Designing a minibinder against an LpdD-like protein from Vibrio

What is the target? It is an LpdD-like chaperone-like domain-containing protein from Vibrio, and the sequence here may be one domain of it. The binder is a minibinder of 71 residues.

Target sequence: MKYELTTIRDTKITLSVCVAGDDLSLTLYGGEKGHIGAVTLGYAHNGKVNYETLSVPEHKEHFLTRNLIEYVVPQYAKTCVISCGIHWDNITQDEIEQSVQDSIKLVSRYLNDLENTLQ

Starting binder sequence: NEVEDDPDGYKIVVEYFEEDGKKYIEMSLYDKDGKVLKRFKMPADADPVEMKMAMHYLRKKAEEVKAAAAQ

The predicted pose of the binder on its target:
Amino acid sequence: MKYELTTIRDTKITLSVCVAGDDLSLTLYGGEKGHIGAVTLGYAHNGKVNYETLSVPEHKEHFLTRNLIEYVVPQYAKTCVISCGIHWDNITQDEIEQSVQDSIKLVSRYLNDLENTLQ
Amino acid sequence: NEVEDDPDGYKIVVEYFEEDGKKYIEMSLYDKDGKVLKRFKMPADADPVEMKMAMHYLRKKAEEVKAAAAQ
Repeated sequence: MKYELTTIRDTKITLSVCVAGDDLSLTLYGGEKGHIGAVTLGYAHNGKVNYETLSVPEHKEHFLTRNLIEYVVPQYAKTCVISCGIHWDNITQDEIEQSVQDSIKLVSRYLNDLENTLQ
Repeated sequence: NEVEDDPDGYKIVVEYFEEDGKKYIEMSLYDKDGKVLKRFKMPADADPVEMKMAMHYLRKKAEEVKAAAAQ
């Protein structure tokens, strides 16, 4: 299942969703050149959210994947993995802020669909 | 408008405004010196889940910056 939106510089970002029972595997990618810069695995254990993040050197997606995991787990999934690779060359601070906001918007569209189907 | 602050002087300010007949929300994270660290702008009728996720992002960013400054 895929969600898509147009963000800075008229480029696309995509959320690909794989459901595994109560668990989610999410891939967030796009921009001018798609690649994977970070992955975060999160899970609920003993009433706490635990996570591990691996990052490719020189990439900053680890904050975004960690932040998304902390919101998604445990409310929307008991275990979730999020891979992220979103890149633009010479990105400005304003463009970074807009791209982060649009990434959040994209994931929120999926989470809204989940909330609507749980009734 | 709304203000969320903490004991270390970091603030998240939510401001409502109007441009060209459309209403917007601006969410800003300020450090203790009043410098903007991060800012989001969205329509005032944006999805509630998006707004909650944006606020969560700003809270976690504040925690990250405070932890780095304490080192």

Where on the target does the binder sit? It sits on a mostly helical surface. One part runs from F63 to Y71, with greasy F63 and L64 near polar N67 and acidic E70. The other runs from Q93 to E115 and mixes greasy V100, I104, V107 and L111 with charged E97, K105 and E115.

How does the starting binder meet it? Strand 4, with K38, F40, K41 and M42, lies along the target's E97, V100 and Q101. Helix 1, from V49 to E64, covers the rest, with M53 and Y57 making the broadest greasy contacts. D47, in the loop between them, hydrogen-bonds to the target's N112.

How far can the results be trusted? The structures and the rankings alike come from a prediction model, not from laboratory measurement, so whether any of these designs really binds is unknown.

What happens when V49I, at the start of helix 1, is paired with E64Q, near its far end? The predicted effect is positive, and this mutant becomes the current lead. V49 touches the target's S108, L111 and N112; I49 keeps these and adds E115. Q64 stays against F63, as E64 did, while D47 loses its hydrogen bond to N112. The larger greasy side chain at 49 may help, but the swaps are not tested apart.

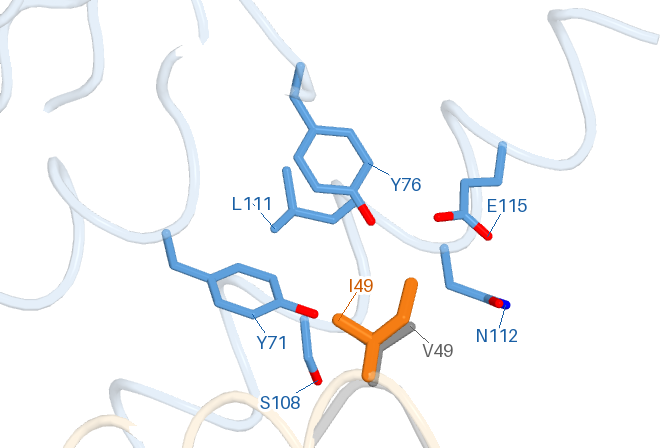
Close-up of V49I, with the old side chain in gray, the new one in orange, and the target's S108, L111, N112 and E115 among the residues in blue. Dashes in these pictures mark polar contacts in a single prediction; the discussion ignores those that don't recur across predictions.

What does F40I do in the middle of strand 4? It ranks lower than the current lead, which stays. F40 lies against the target's V100 and Q101, while I40 reaches only Q101. K41 also loses its backbone hydrogen bond to Q101, though D47 regains its bond to N112. Isoleucine is greasy but lacks an aromatic ring, which is probably what this spot misses.

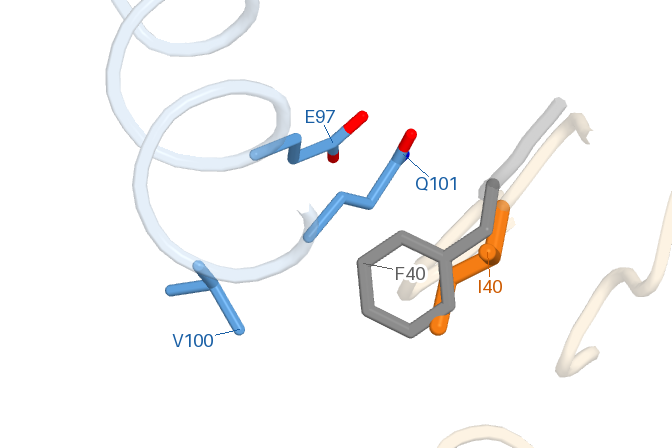
Close-up of F40I beside the target's E97, V100 and Q101.

Does R39K, next door on strand 4, change anything? By the score it is level with the current lead, which is kept. R39 and K39 both only graze the target's E97, and both are positively charged, so a small effect is unsurprising.

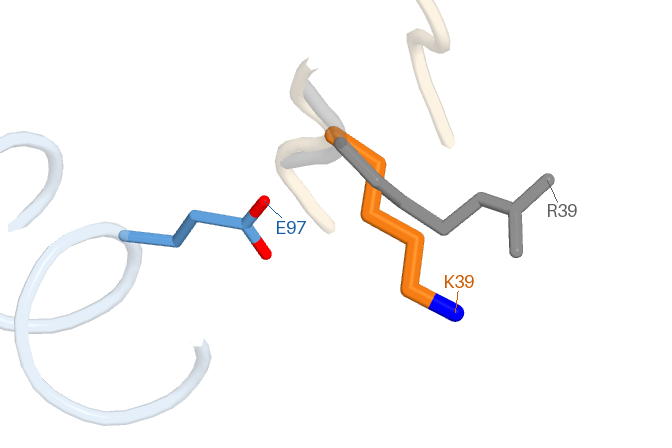
Close-up of R39K beside the target's E97.

And L37E, at the near end of the same strand? This mutant also ranks about level, and the lead does not change. Leucine and glutamate alike make only marginal contact with the target's E97. The side chain probably sits too far out for even a change from greasy to acidic to matter much.

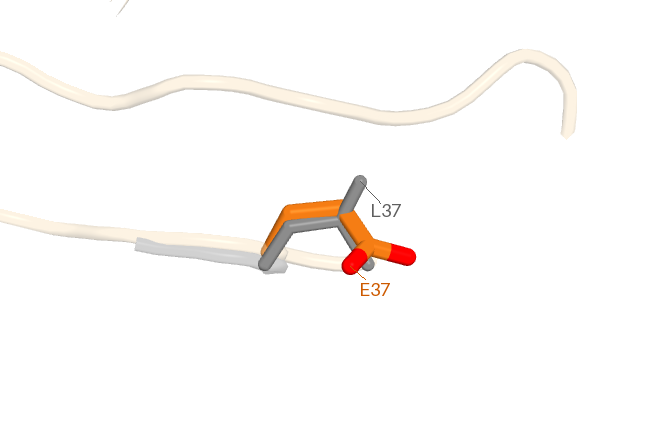
Close-up of L37E, where no target residue is close enough to be drawn.

What if E50A, in the first turns of helix 1, is joined by Q64W? The pair is computed to be unfavorable, so the current lead stands. E50 lies against the target's K105; A50 gives that up and only brushes I104 and S108. W64 still rests on F63, so its extra bulk brings no new listed partner. Losing a negative charge beside a lysine is a likely cost, though the two swaps are not separated.

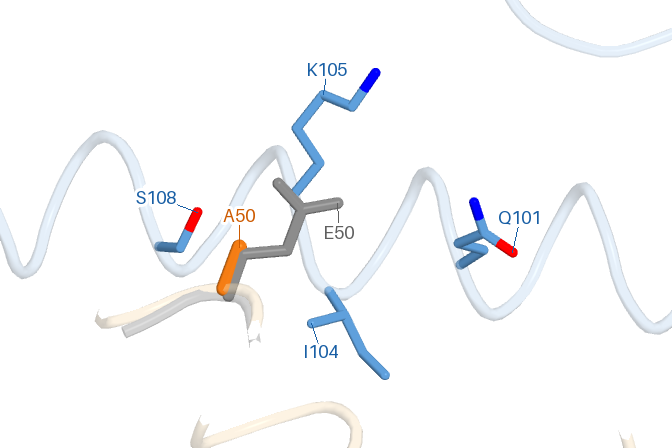
Close-up of E50A beside the target's Q101, I104, K105 and S108.

What does A54I do in the middle of helix 1? It is superior by the score and becomes the current lead. A54 just grazes the target's I104, whereas I54 sits firmly against both I104 and Q101. F40 now also touches E97, and D47 again hydrogen-bonds to N112. A bigger greasy side chain facing a greasy residue is the likely reason, and here the swap stands alone.

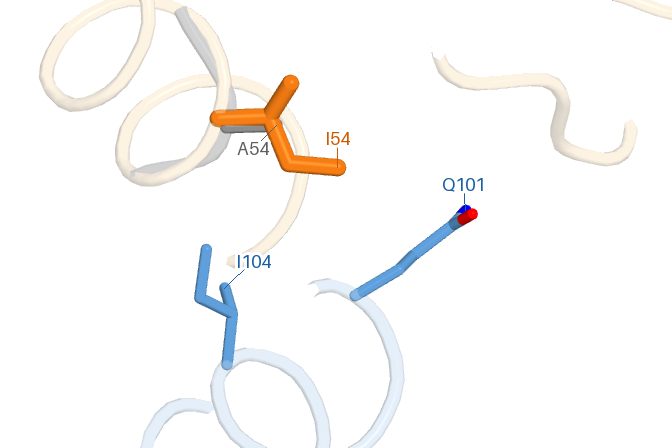
Close-up of A54I beside the target's Q101 and I104.

How does F40H fare together with H56D, on helix 1? The predicted effect is strongly negative, and the lead is kept. H40 gains hydrogen bonds to the target's E97 and Q101 but loses V100. D56 gives up H56's firm contact with E70 and Y71, and its negative charge is a poor match for acidic E70. Either swap could be responsible.

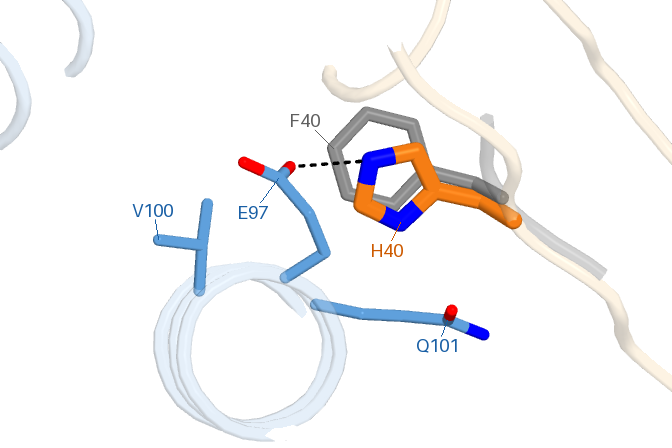
Close-up of F40H beside the target's E97, V100 and Q101.

Do K38R and R39K, side by side on strand 4, make a difference? The mutant ranks about the same as the current lead, so nothing is carried forward. R38 stays against the target's E97 as K38 does, and K39 adds a backbone hydrogen bond to E97. Both positions keep their positive charge near an acidic residue, which fits the level result.

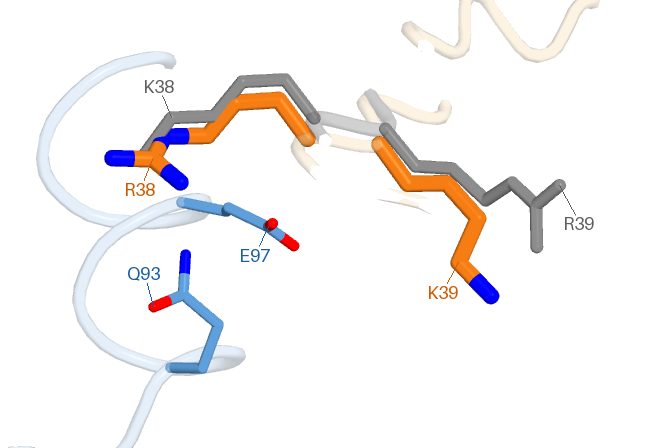
Close-up of K38R and R39K beside the target's Q93 and E97.

What if R39K comes with Y57Q, midway along helix 1? This mutant ranks far lower, and the current lead remains. Y57 touches the target's F63, N67, V100 and I104; Q57 hydrogen-bonds to N67 but no longer reaches F63 or V100. K38 and F40 also lose their contact with E97. R39K alone is level on an earlier lead, so suspicion falls on Y57Q, probably because a polar chain replaces a large aromatic one.

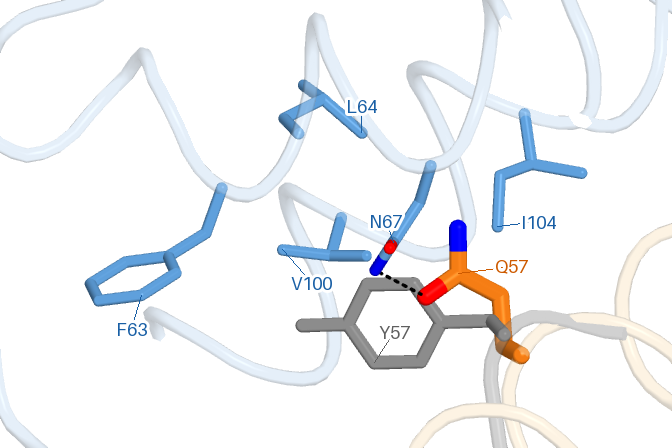
Close-up of Y57Q beside the target's F63, N67, V100 and I104.

What do K38Q, on strand 4, and M53E, on helix 1, do together? They are computed to be unfavorable, and the lead holds. E53 keeps the target's Y71 and I104 but loses V107 and S108, while Q38 only grazes E97. D47 shifts its hydrogen bond to S108. An acidic group in a largely greasy pocket is a plausible cause, but Q38 also gives up a positive charge near E97, so the blame is shared.

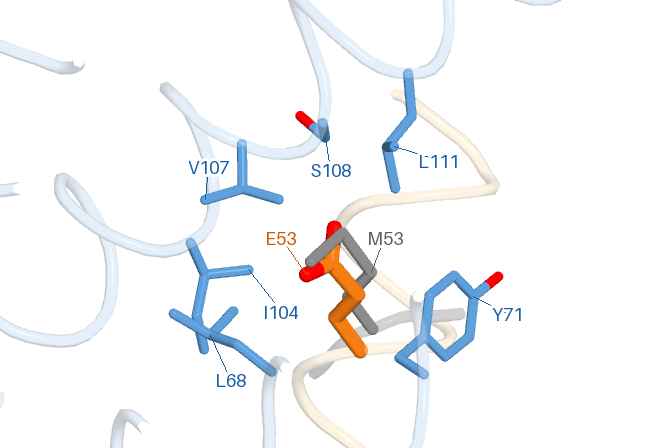
Close-up of M53E beside the target's Y71, I104, V107, S108 and L111.

And Y57I with K60H, one turn further along helix 1? The mutant is far inferior by the score, so the current lead stays. I57 keeps the target's N67 and I104 but loses F63 and V100. H60 replaces K60's salt bridge to E70 with hydrogen bonds to N67 and E70. The missing aromatic ring at 57 is the likelier cause, though this pair cannot prove it.

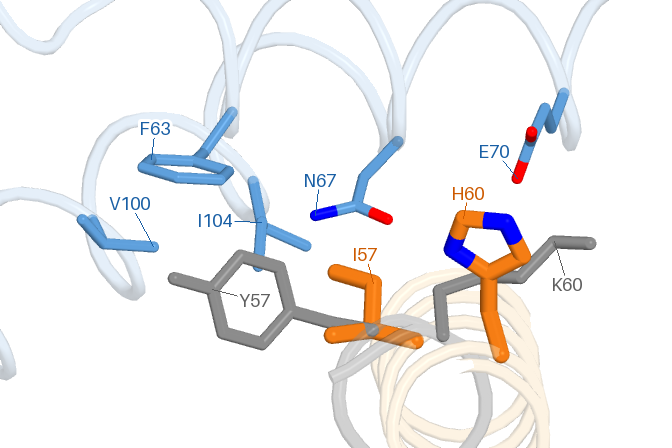
Close-up of Y57I and K60H beside the target's F63, N67, E70, V100 and I104.

What happens when D47E, in the loop, meets E50K, on helix 1? The predicted effect is negative, and the lead is unchanged. E47 loses the hydrogen bond to the target's N112. K50 gains one to Q101 but now lies against K105, and two positive charges there probably repel. The swaps are not told apart.

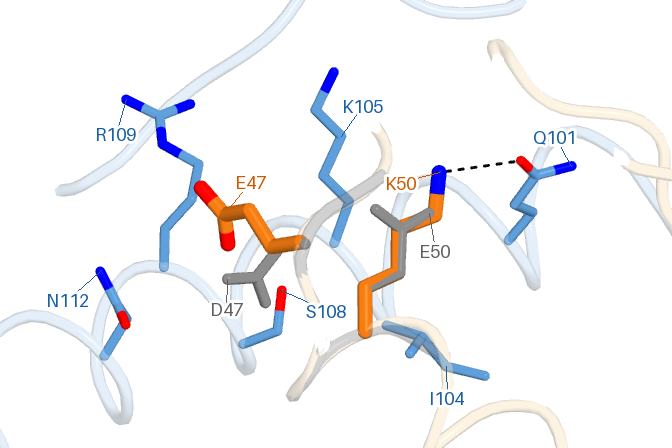
Close-up of E50K and D47E beside the target's Q101, K105, S108 and N112.

How does F40L do alongside H56N? It ranks lower than the current lead, which is retained. L40 keeps only the target's E97, losing V100 and Q101, and N56 merely grazes N67 where H56 sits against E70 and Y71. Both positions lose an aromatic ring, a likely but unseparated cost.

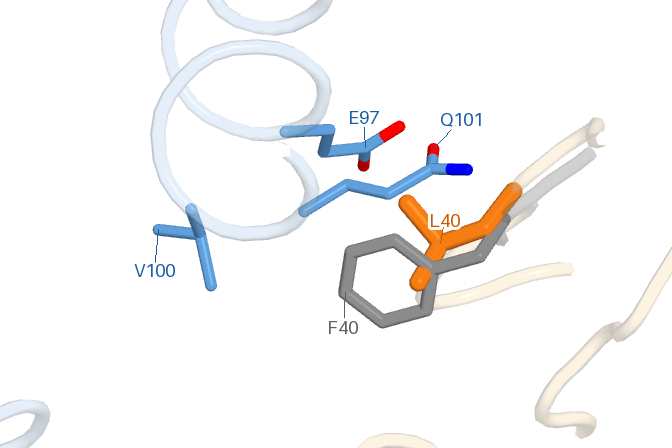
Close-up of F40L beside the target's E97, V100 and Q101.

What about two leucines, D47L and E50L? The result is strongly unfavorable by computation, and the lead stands. The model gives no trustworthy placement for this mutant, so its contacts cannot be read. One can only infer that losing two acidic side chains, one of them beside the target's K105, does not suit this corner.

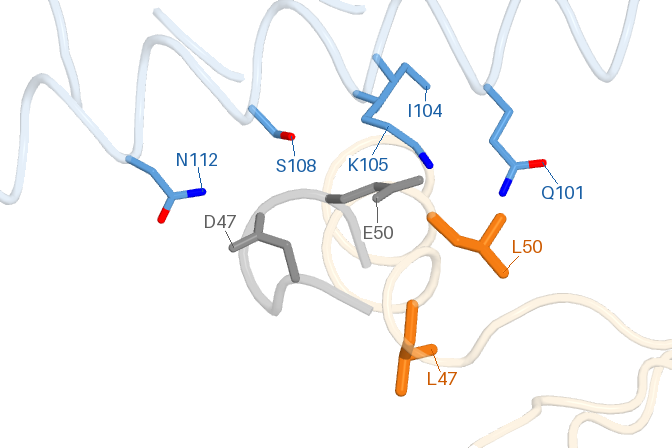
Close-up of D47L and E50L, laid onto the earlier design's pose, beside the target's Q101, K105, S108 and N112.

Does M42R, at the end of strand 4, work with E50Q? The mutant is inferior by the score and is not carried forward. R42 gains contact with the target's Q101 but brings a positive charge close to K105, while Q50 still touches K105 without a negative charge to offer. F40 loses V100, and K41 loses its backbone bond to Q101. Poorer charge matching around K105 is the likely reason, from one swap or both.

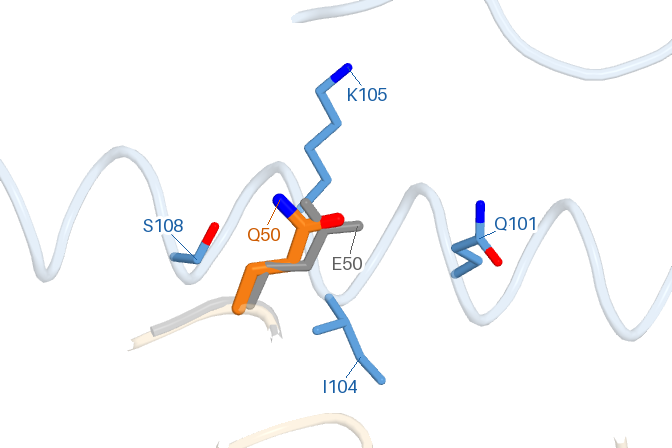
Close-up of E50Q beside the target's Q101, I104, K105 and S108.

What do two asparagines on helix 1, K52N and K60N, do? The score barely moves, and the current lead is kept. N52 stays against the target's Y71. N60 loses the salt bridge to E70 but hydrogen-bonds to both N67 and E70 and still touches F63, which may balance the loss.

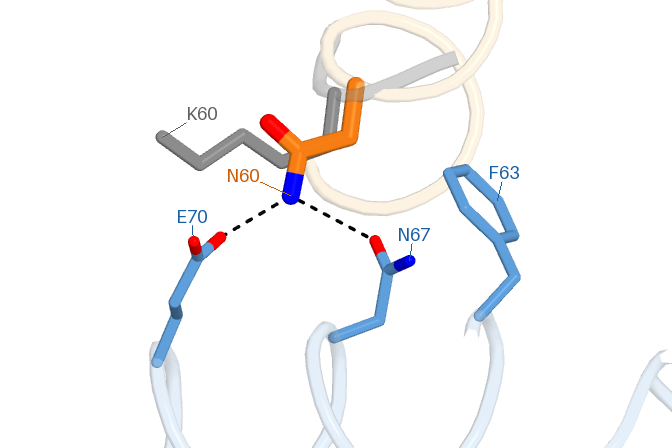
Close-up of K60N beside the target's F63, N67 and E70.

Does R39K alone behave differently on this newer lead? No, it ranks level again, and the lead stays. Either residue only skims the target's E97, and the charge is the same.

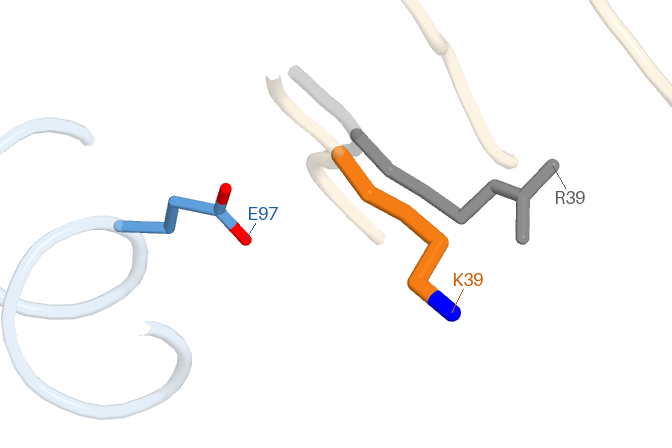
Close-up of R39K beside the target's E97.

What if F40K is combined with E50Q? The mutant ranks far lower, and the current lead holds. K40 forms a salt bridge with the target's E97 and a hydrogen bond to its backbone, but loses V100 and Q101. Q50 remains against K105. The new charge pair apparently does not make up for the lost aromatic side chain, though E50Q may contribute.

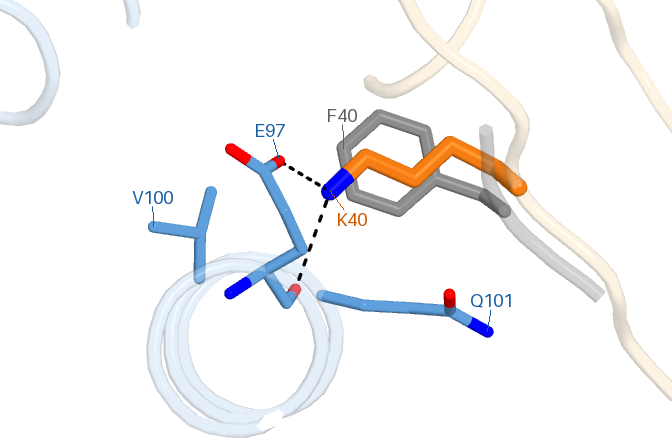
Close-up of F40K beside the target's E97, V100 and Q101.

And D47S, in the loop, with K60A, on helix 1? The predicted effect is positive, and this mutant becomes the current lead. S47 keeps the hydrogen bond to the target's N112. A60 loses the salt bridge to E70 but still touches F63. Elsewhere, I49 gains E115, M53 gains L111, and H56 gains a side-chain hydrogen bond to the backbone of N67, while F40 loses V100. These gains may outweigh the lost salt bridge, but the contacts do not show which swap matters.

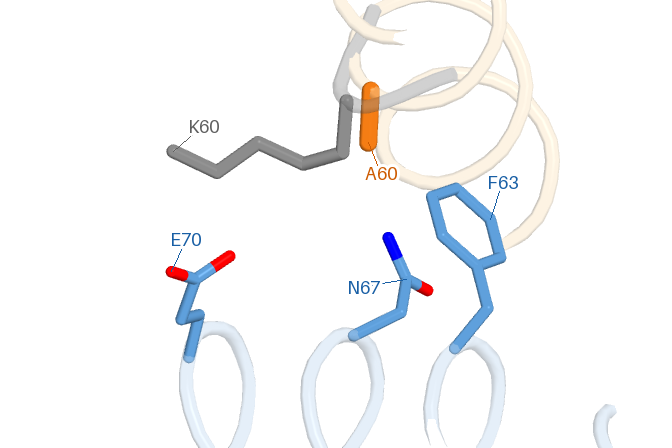
Close-up of K60A beside the target's F63, N67 and E70.

Which design ends up best? It is this last one, carrying V49I, E64Q, A54I, D47S and K60A, and it is predicted to be far better than the start.

Final binder sequence: NEVEDDPDGYKIVVEYFEEDGKKYIEMSLYDKDGKVLKRFKMPADASPIEMKMIMHYLRAKAEQVKAAAAQ

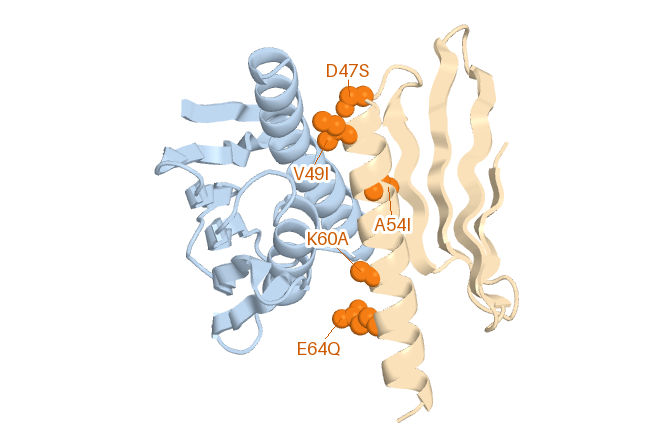
The whole final complex, with the target in pale blue, the binder in pale orange, and the side chains that differ from the start as orange spheres.

What does this target want from a binder? The predictions favor an aromatic residue at binder positions 40 and 57. All four replacements of F40 rank lower, though only isoleucine is tried alone, and both replacements of Y57 fall far. Greasy side chains suit the helix face at 49, 53 and 54, over the target's I104, S108 and L111. A54I is the clearest case; the evidence at 49 and 53 comes from pairs.

Which charges matter? Glutamate at 50, beside the target's K105, looks worth keeping, since every mutant that changes it ranks lower, but always with a second swap. Positive charge at 38 suits E97, while 39 tolerates either arginine or lysine. At 60, the salt bridge to E70 seems dispensable: asparagine is level and alanine appears in the final design.

What should be avoided? The predictions disfavor trading the aromatic residues for polar or smaller greasy ones, even when new hydrogen bonds appear, and adding positive charge near K105. At 47, a small polar residue that can reach N112 is the safer choice, and at 56 histidine is better kept than asparagine or aspartate, though neither position is tested alone.